# Nanobody variants against cyanobacterial CpcD

The starting design is a 118-residue nanobody that sits across several strands and adjoining loops of CpcD from Cyanophyceae. All structures and binding changes here are computed, not measured in the lab.

Target sequence: MQNSSKCTTSYKILTSPSQYQPCHIRVPDLNKPIAAIRSDGKYYSLFKITDDTQQAVQLIKRLSARGEETIITKTVKGYGIWVFEPEAIA

Starting design: DVQLVESGGGLVQPGGSLRLSCVASGFKIELDLMGWVRQAPGKGLEWVSEIDVFGYRSYADSVKGRFAISRDNAKNTLYLQMNRLKPEDTAVYYCARGEHRRRRLDYAGQGTQVTVSS

The two are predicted to dock like this:
Amino acid sequence: MQNSSKCTTSYKILTSPSQYQPCHIRVPDLNKPIAAIRSDGKYYSLFKITDDTQQAVQLIKRLSARGEETIITKTVKGYGIWVFEPEAIA
Amino acid sequence: DVQLVESGGGLVQPGGSLRLSCVASGFKIELDLMGWVRQAPGKGLEWVSEIDVFGYRSYADSVKGRFAISRDNAKNTLYLQMNRLKPEDTAVYYCARGEHRRRRLDYAGQGTQVTVSS
């Protein structure tokens, strides 16, 4: 029986601004809009921005271990770490 | 060591203006959710304003149109311009930072007293 691993798709790294759209979204547990990106029809809220590569790697490991679907963006300010929001309202 | 140092408060008559400053150290304010909270005598903390990583600014209804939040990333300093001040604006004002997703703001400084009185 062939099994494909789904663990390798728990995060993506996007290095071009054309691959995502900054936006604000609403989520059910907050009454204010929050910073997010849109990518491939999905919305991801901002978890953290850091210029420390080791911190970014550790955060990605922890989020993946919790089953979070994440996107990592690389910008002039460092790494943005974004977490999938399945209940987002654009 | 994270520090937030507020200044610019004082005694002012109704209708007056003040500009509050918050100098941050130990982190870059441009990377965090930053804002202002206040505590009036005998009251709990009240959220006043915030500015997010994209520069989007939000205000409590009670101050909208009178207060303006801004930041100077080169000086790592957050500002609150307060115009048309009213006696109900009397409070200790705290600079605060928070997690982007949860949007809860935490303060750590001593705050700066604003008193609006005839």

Numbering is sequential along each chain, not an antibody scheme, and residues are the binder's unless marked as the target's. F54 lies against target P22, H24, A35 and W82, with D52 and Y56 also meeting target H24. L31, V53 and H100 together cover target L46 and I49. Salt bridges join K28 to target D51, E30 to target K77, and R101 to target D29 and E85.

1. The variant with F54S and H100L has far lower predicted affinity than the starting design. The edits remove the rings that meet the target's W82 patch and its L46. No reliable pose emerges, and neither edit can be blamed alone.

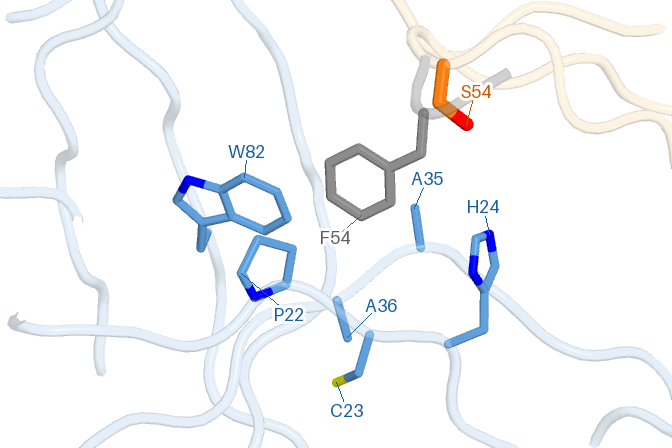
F54S beside target P22, H24, A35 and W82, with the old side chain gray, the new one orange and target residues blue. The close-ups each come from a single predicted structure, whose polar contacts are dashed; the text counts only contacts that most of the models share.

2. In our computational screen, F54L is predicted to weaken binding greatly. The variant cannot be placed with confidence. Leucine is hydrophobic but not flat, which suggests that the patch around target H24 and W82 needs shape as well as greasiness.

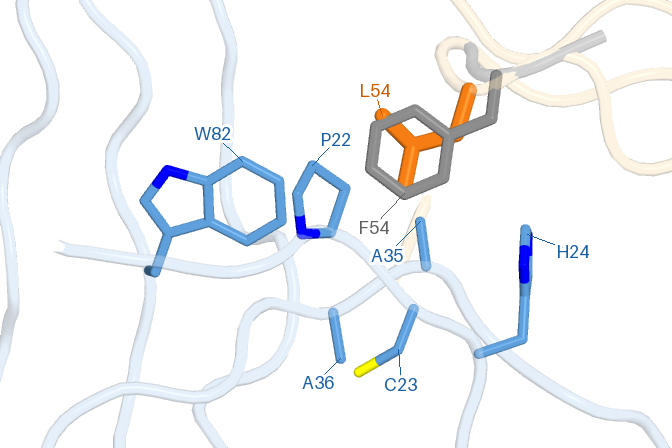
F54L among target P22, H24, A35 and W82.

3. D52Y with R102L yields a much looser modelled binder. Beforehand, D52 hydrogen-bonds to target H24 and R102 only grazes target L30. Tyrosine may crowd the histidine, but the pose is uncertain and the edits are not separated.

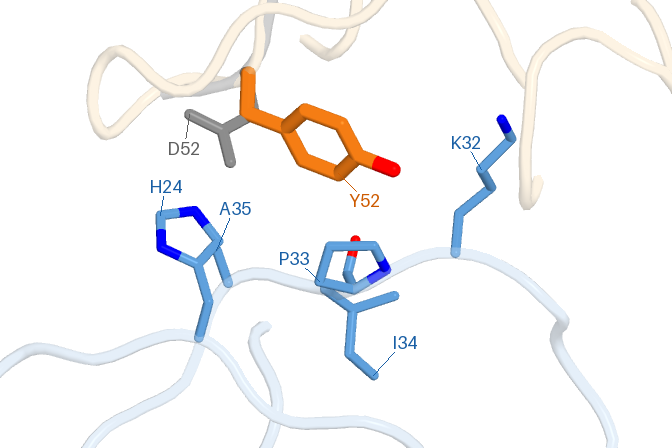
D52Y, laid onto the earlier design's pose, near target H24, P33 and A35.

4. Our model estimates that S58L boosts binding greatly. Serine has no lasting target contact, whereas leucine rests against target K32 and P33, and E50 gains a salt bridge to that lysine. The larger side chain probably covers the proline ring and the lysine's hydrocarbon stem. This variant becomes the current lead.

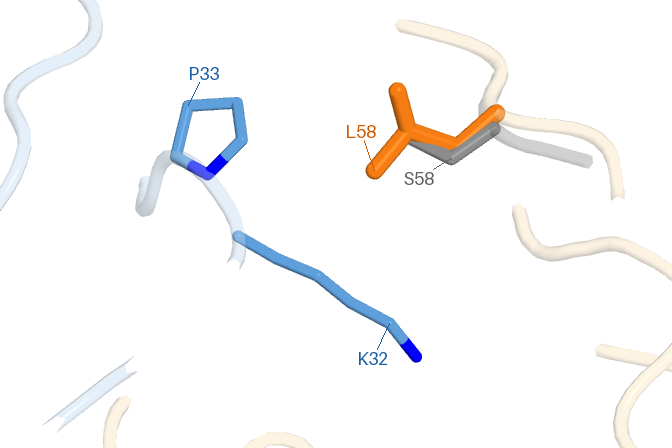
S58L next to target K32 and P33.

5. Predicted affinity after K28Y is reduced. The salt bridge to target D51 gives way to a glancing touch, as expected when a neutral ring replaces a positive charge beside an aspartate.

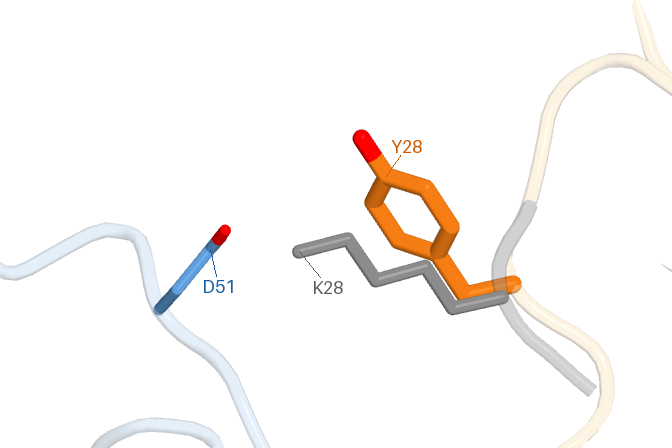
K28Y next to target D51.

6. The variant with F54H and R102K has far lower computed affinity than the current lead. It has no dependable pose. Putting a smaller, polar ring on the target's W82 patch seems likelier to matter than trading one positive residue for another at the rim, though neither edit is isolated.

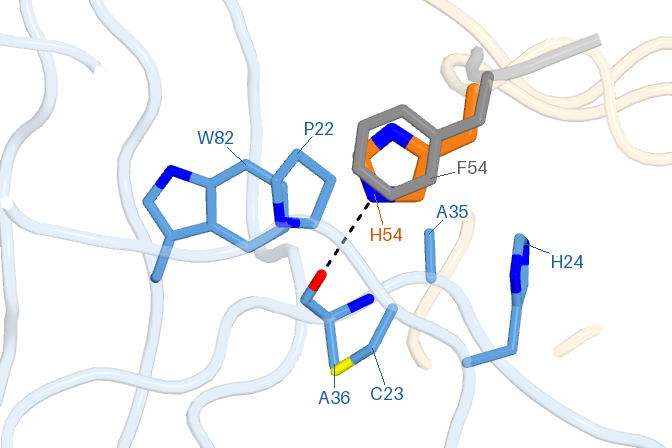
F54H facing target P22, H24, A35 and W82.

7. R102T with R103G is predicted to strengthen binding. T102 only brushes target L30 and K32, and G103 gives up the arginine's packing on target I34 and its hydrogen bond to the target P33 backbone. W47 also leaves target K32. These contacts do not explain the gain. Both edits are carried forward.

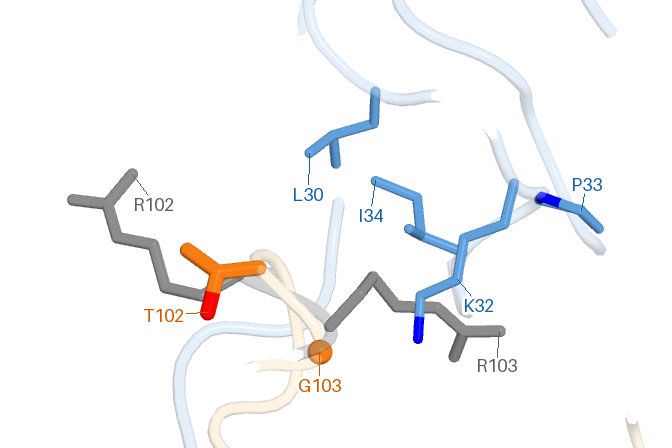
R102T and R103G near target L30, K32, P33 and I34.

8. Y56T, applied to the current lead, yields a looser predicted binder. Tyrosine spans target H24 and P33, while threonine reaches only the histidine, and L58 loses its contact with target K32. The long ring appears useful for bridging strand and loop.

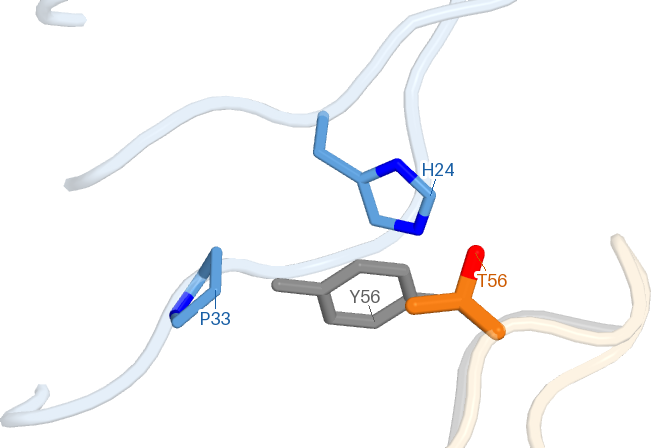
Y56T beside target H24 and P33.

9. Our model estimates that V53G sharply diminishes binding. Packing against target L46 and I49 is replaced by a backbone hydrogen bond to target K77. F54 moves off target P22 toward the vacated surface, and L31 loses target I49 and K77. A side chain at 53 seems both to cover this hydrophobic patch and to position its neighbours.

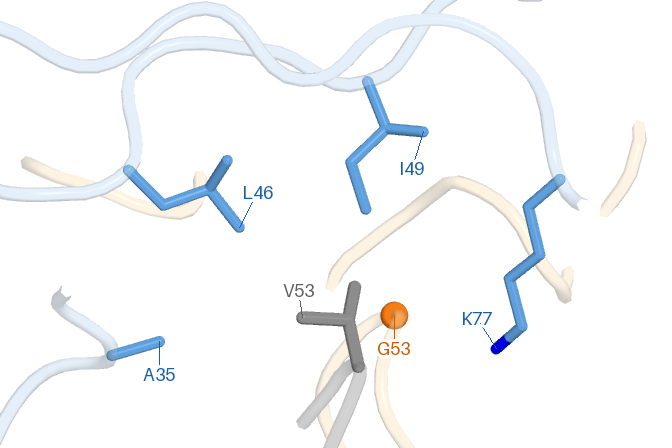
V53G near target L46, I49 and K77.

10. Computed affinity after H100M is reduced. Histidine lies against target L46, while methionine meets target F47 instead. The compact ring may suit this spot better than a flexible chain does.

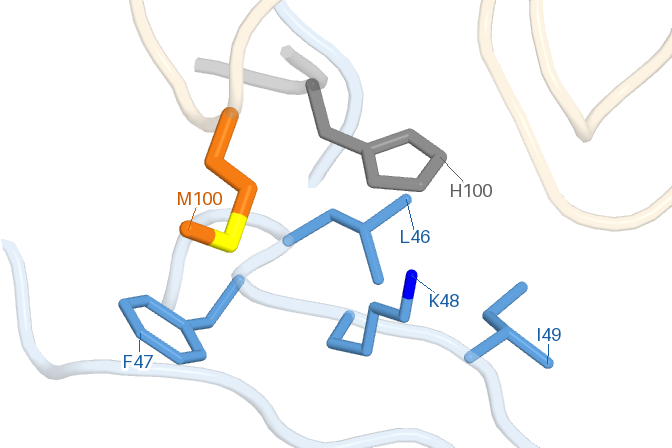
H100M alongside target L46, F47, K48 and I49.

11. Variant D52N has lower predicted affinity than the current lead. Both side chains hydrogen-bond to target H24, so the contacts alone do not account for the drop. A charged carboxylate may be a better partner for the histidine than a neutral amide.

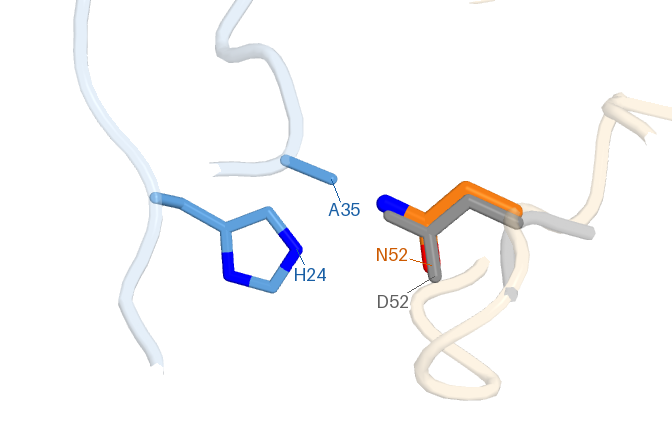
D52N beside target H24 and A35.

12. In our screen, L31M with H100Y is predicted to weaken binding greatly. M31 keeps target I49 and exchanges target K77 for D51, Y100 stays on target L46, and R101 loses target L30. Such modest shifts do not explain so large a drop, and each edit's share is unknown.

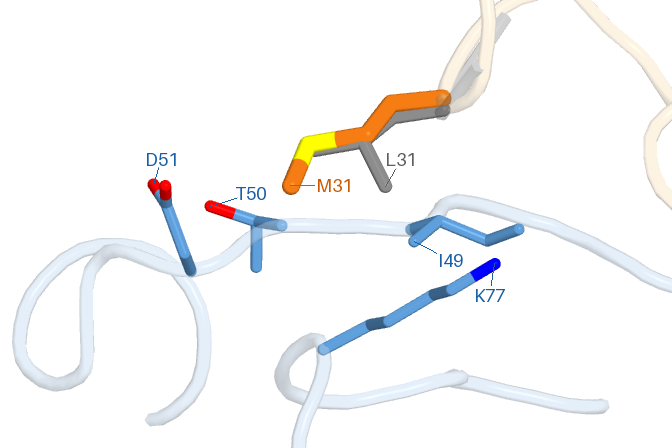
L31M near target I49, T50, D51 and K77.

13. F54S, applied alone, yields a looser modelled binder. Where phenylalanine covers target P22, H24, A35 and W82, serine merely skims the histidine, presumably leaving a largely nonpolar patch unfilled.

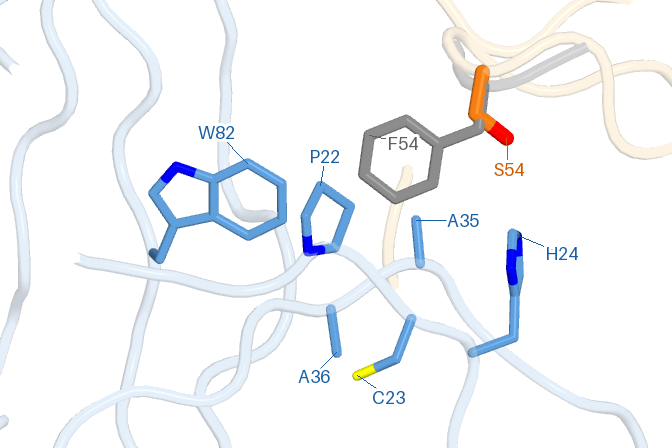
F54S among target P22, H24, A35 and W82.

14. Our model estimates that L31V leaves binding about the same. Valine retains target I49 but not K77, and the salt bridge from K28 to target D51 is lost, so those contacts look dispensable here. The current lead keeps leucine.

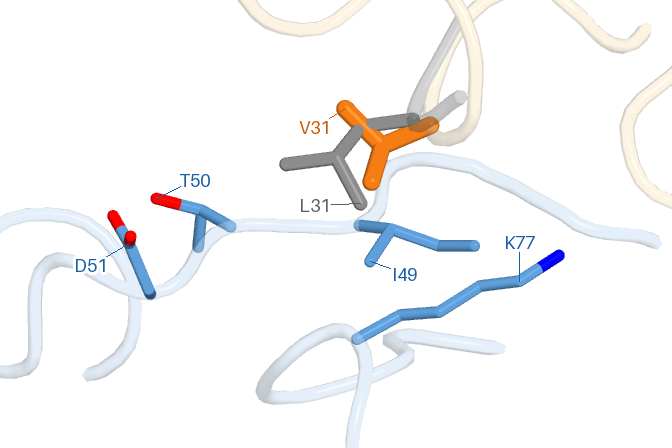
L31V beside target I49, D51 and K77.

15. Predicted affinity after F54Y and T102R is essentially unchanged. Y54 keeps target P22, H24 and A35, loses target W82, and hydrogen-bonds to the target A36 backbone. R102 lies on target V27 and L30 and forms salt bridges with target D29 and E85, while R101 loses its own bridge to that aspartate. Gains and losses may cancel, and neither edit is kept.

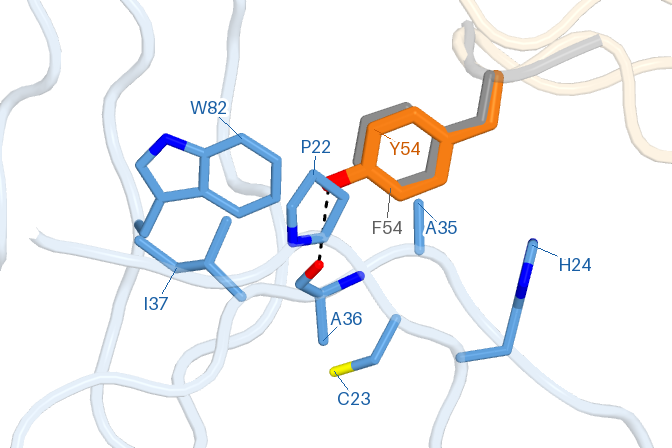
F54Y near target P22, H24, A35, A36 and W82.

16. Variant V53Y has higher predicted affinity than the current lead and replaces it. Tyrosine holds target L46 and I49 and extends to target K77, which L31 releases. L58 also settles on target P33, and the G103 backbone hydrogen-bonds to target K32. The ring probably covers the hydrophobic strand surface more fully than valine.

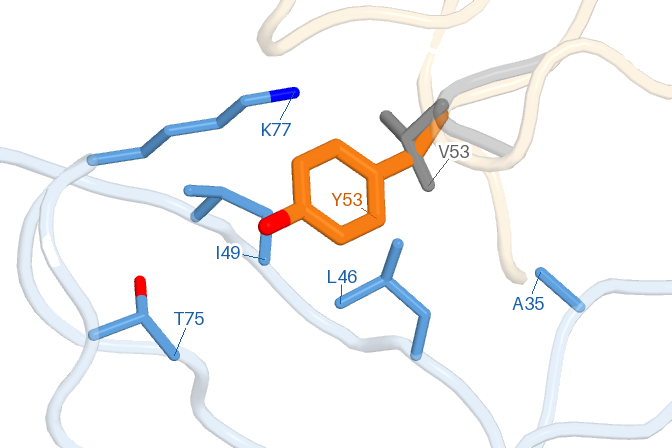
V53Y facing target L46, I49 and K77.

17. L31W with D32E is predicted to strengthen binding. Leucine meets only target I49, whereas tryptophan spreads over target I49, T50 and D51. Residue 32 hardly reaches target K48 either way. R101 regains target L30, while K28 loses its salt bridge and Y53 leaves target K77. The contacts change more at 31, but the edits are not tested apart, and both are carried forward.

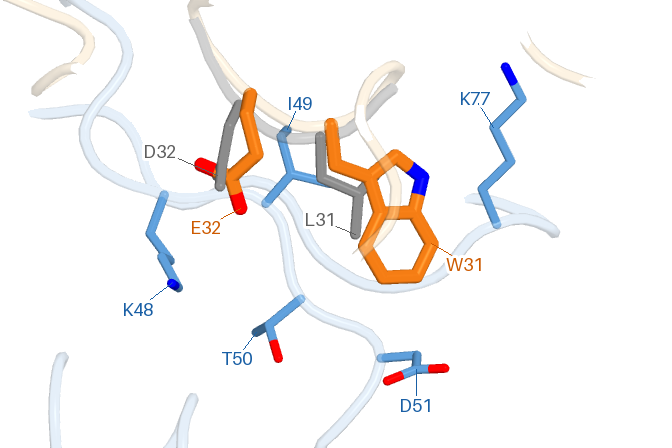
L31W and D32E alongside target K48, I49, T50 and D51.

18. F54I yields a much looser predicted binder. Isoleucine makes only faint contact with target P22 and H24, and Y53 takes up target A35 and W82. As with leucine, a branched aliphatic chain appears to be a poor substitute for the flat ring.

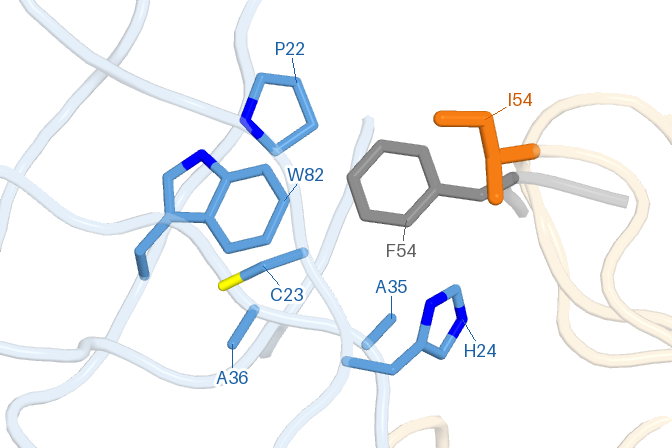
F54I among target P22, H24, A35 and W82.

The best design overall is variant 17, which carries L31W, D32E, V53Y, S58L, R102T and R103G. Its interface is modelled with confidence, and its predicted binding is far stronger than that of the starting design.

Final design: DVQLVESGGGLVQPGGSLRLSCVASGFKIEWELMGWVRQAPGKGLEWVSEIDYFGYRLYADSVKGRFAISRDNAKNTLYLQMNRLKPEDTAVYYCARGEHRTGRLDYAGQGTQVTVSS

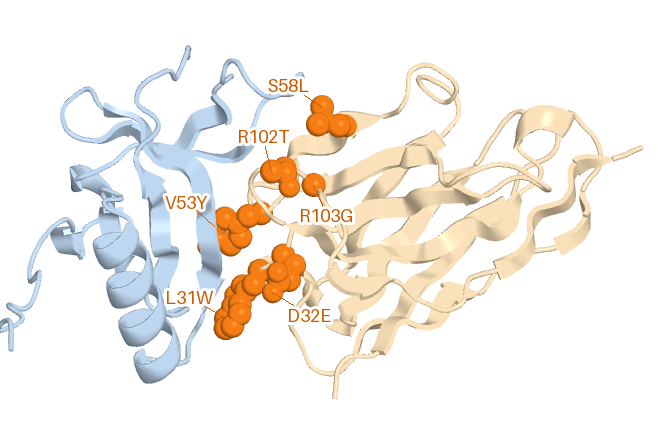
The whole final complex, with the target pale blue, the binder pale orange and side chains that differ from the start as orange spheres.

Against CpcD, the predictions favor a six-membered aromatic ring at binder position 54, on the patch formed by target P22, H24, A35 and W82. Phenylalanine serves, and tyrosine is tolerated alongside T102R. Around target H24 they favor aspartate at 52 and tyrosine at 56. The target strand from L46 to T50 suits rings: tyrosine at 53, histidine at 100 and tryptophan at 31, the last tested only with D32E. The target's K32 and P33 suit a hydrophobic leucine at 58, with E50 pairing with the lysine, while R101 supplies positive charge to target D29 and E85. Arginines at 102 and 103 appear unnecessary.

The predictions disfavor aliphatic or small polar residues at 54, glycine at 53, a short side chain at 56, a neutral amide at 52, methionine at 100 and tyrosine at 28.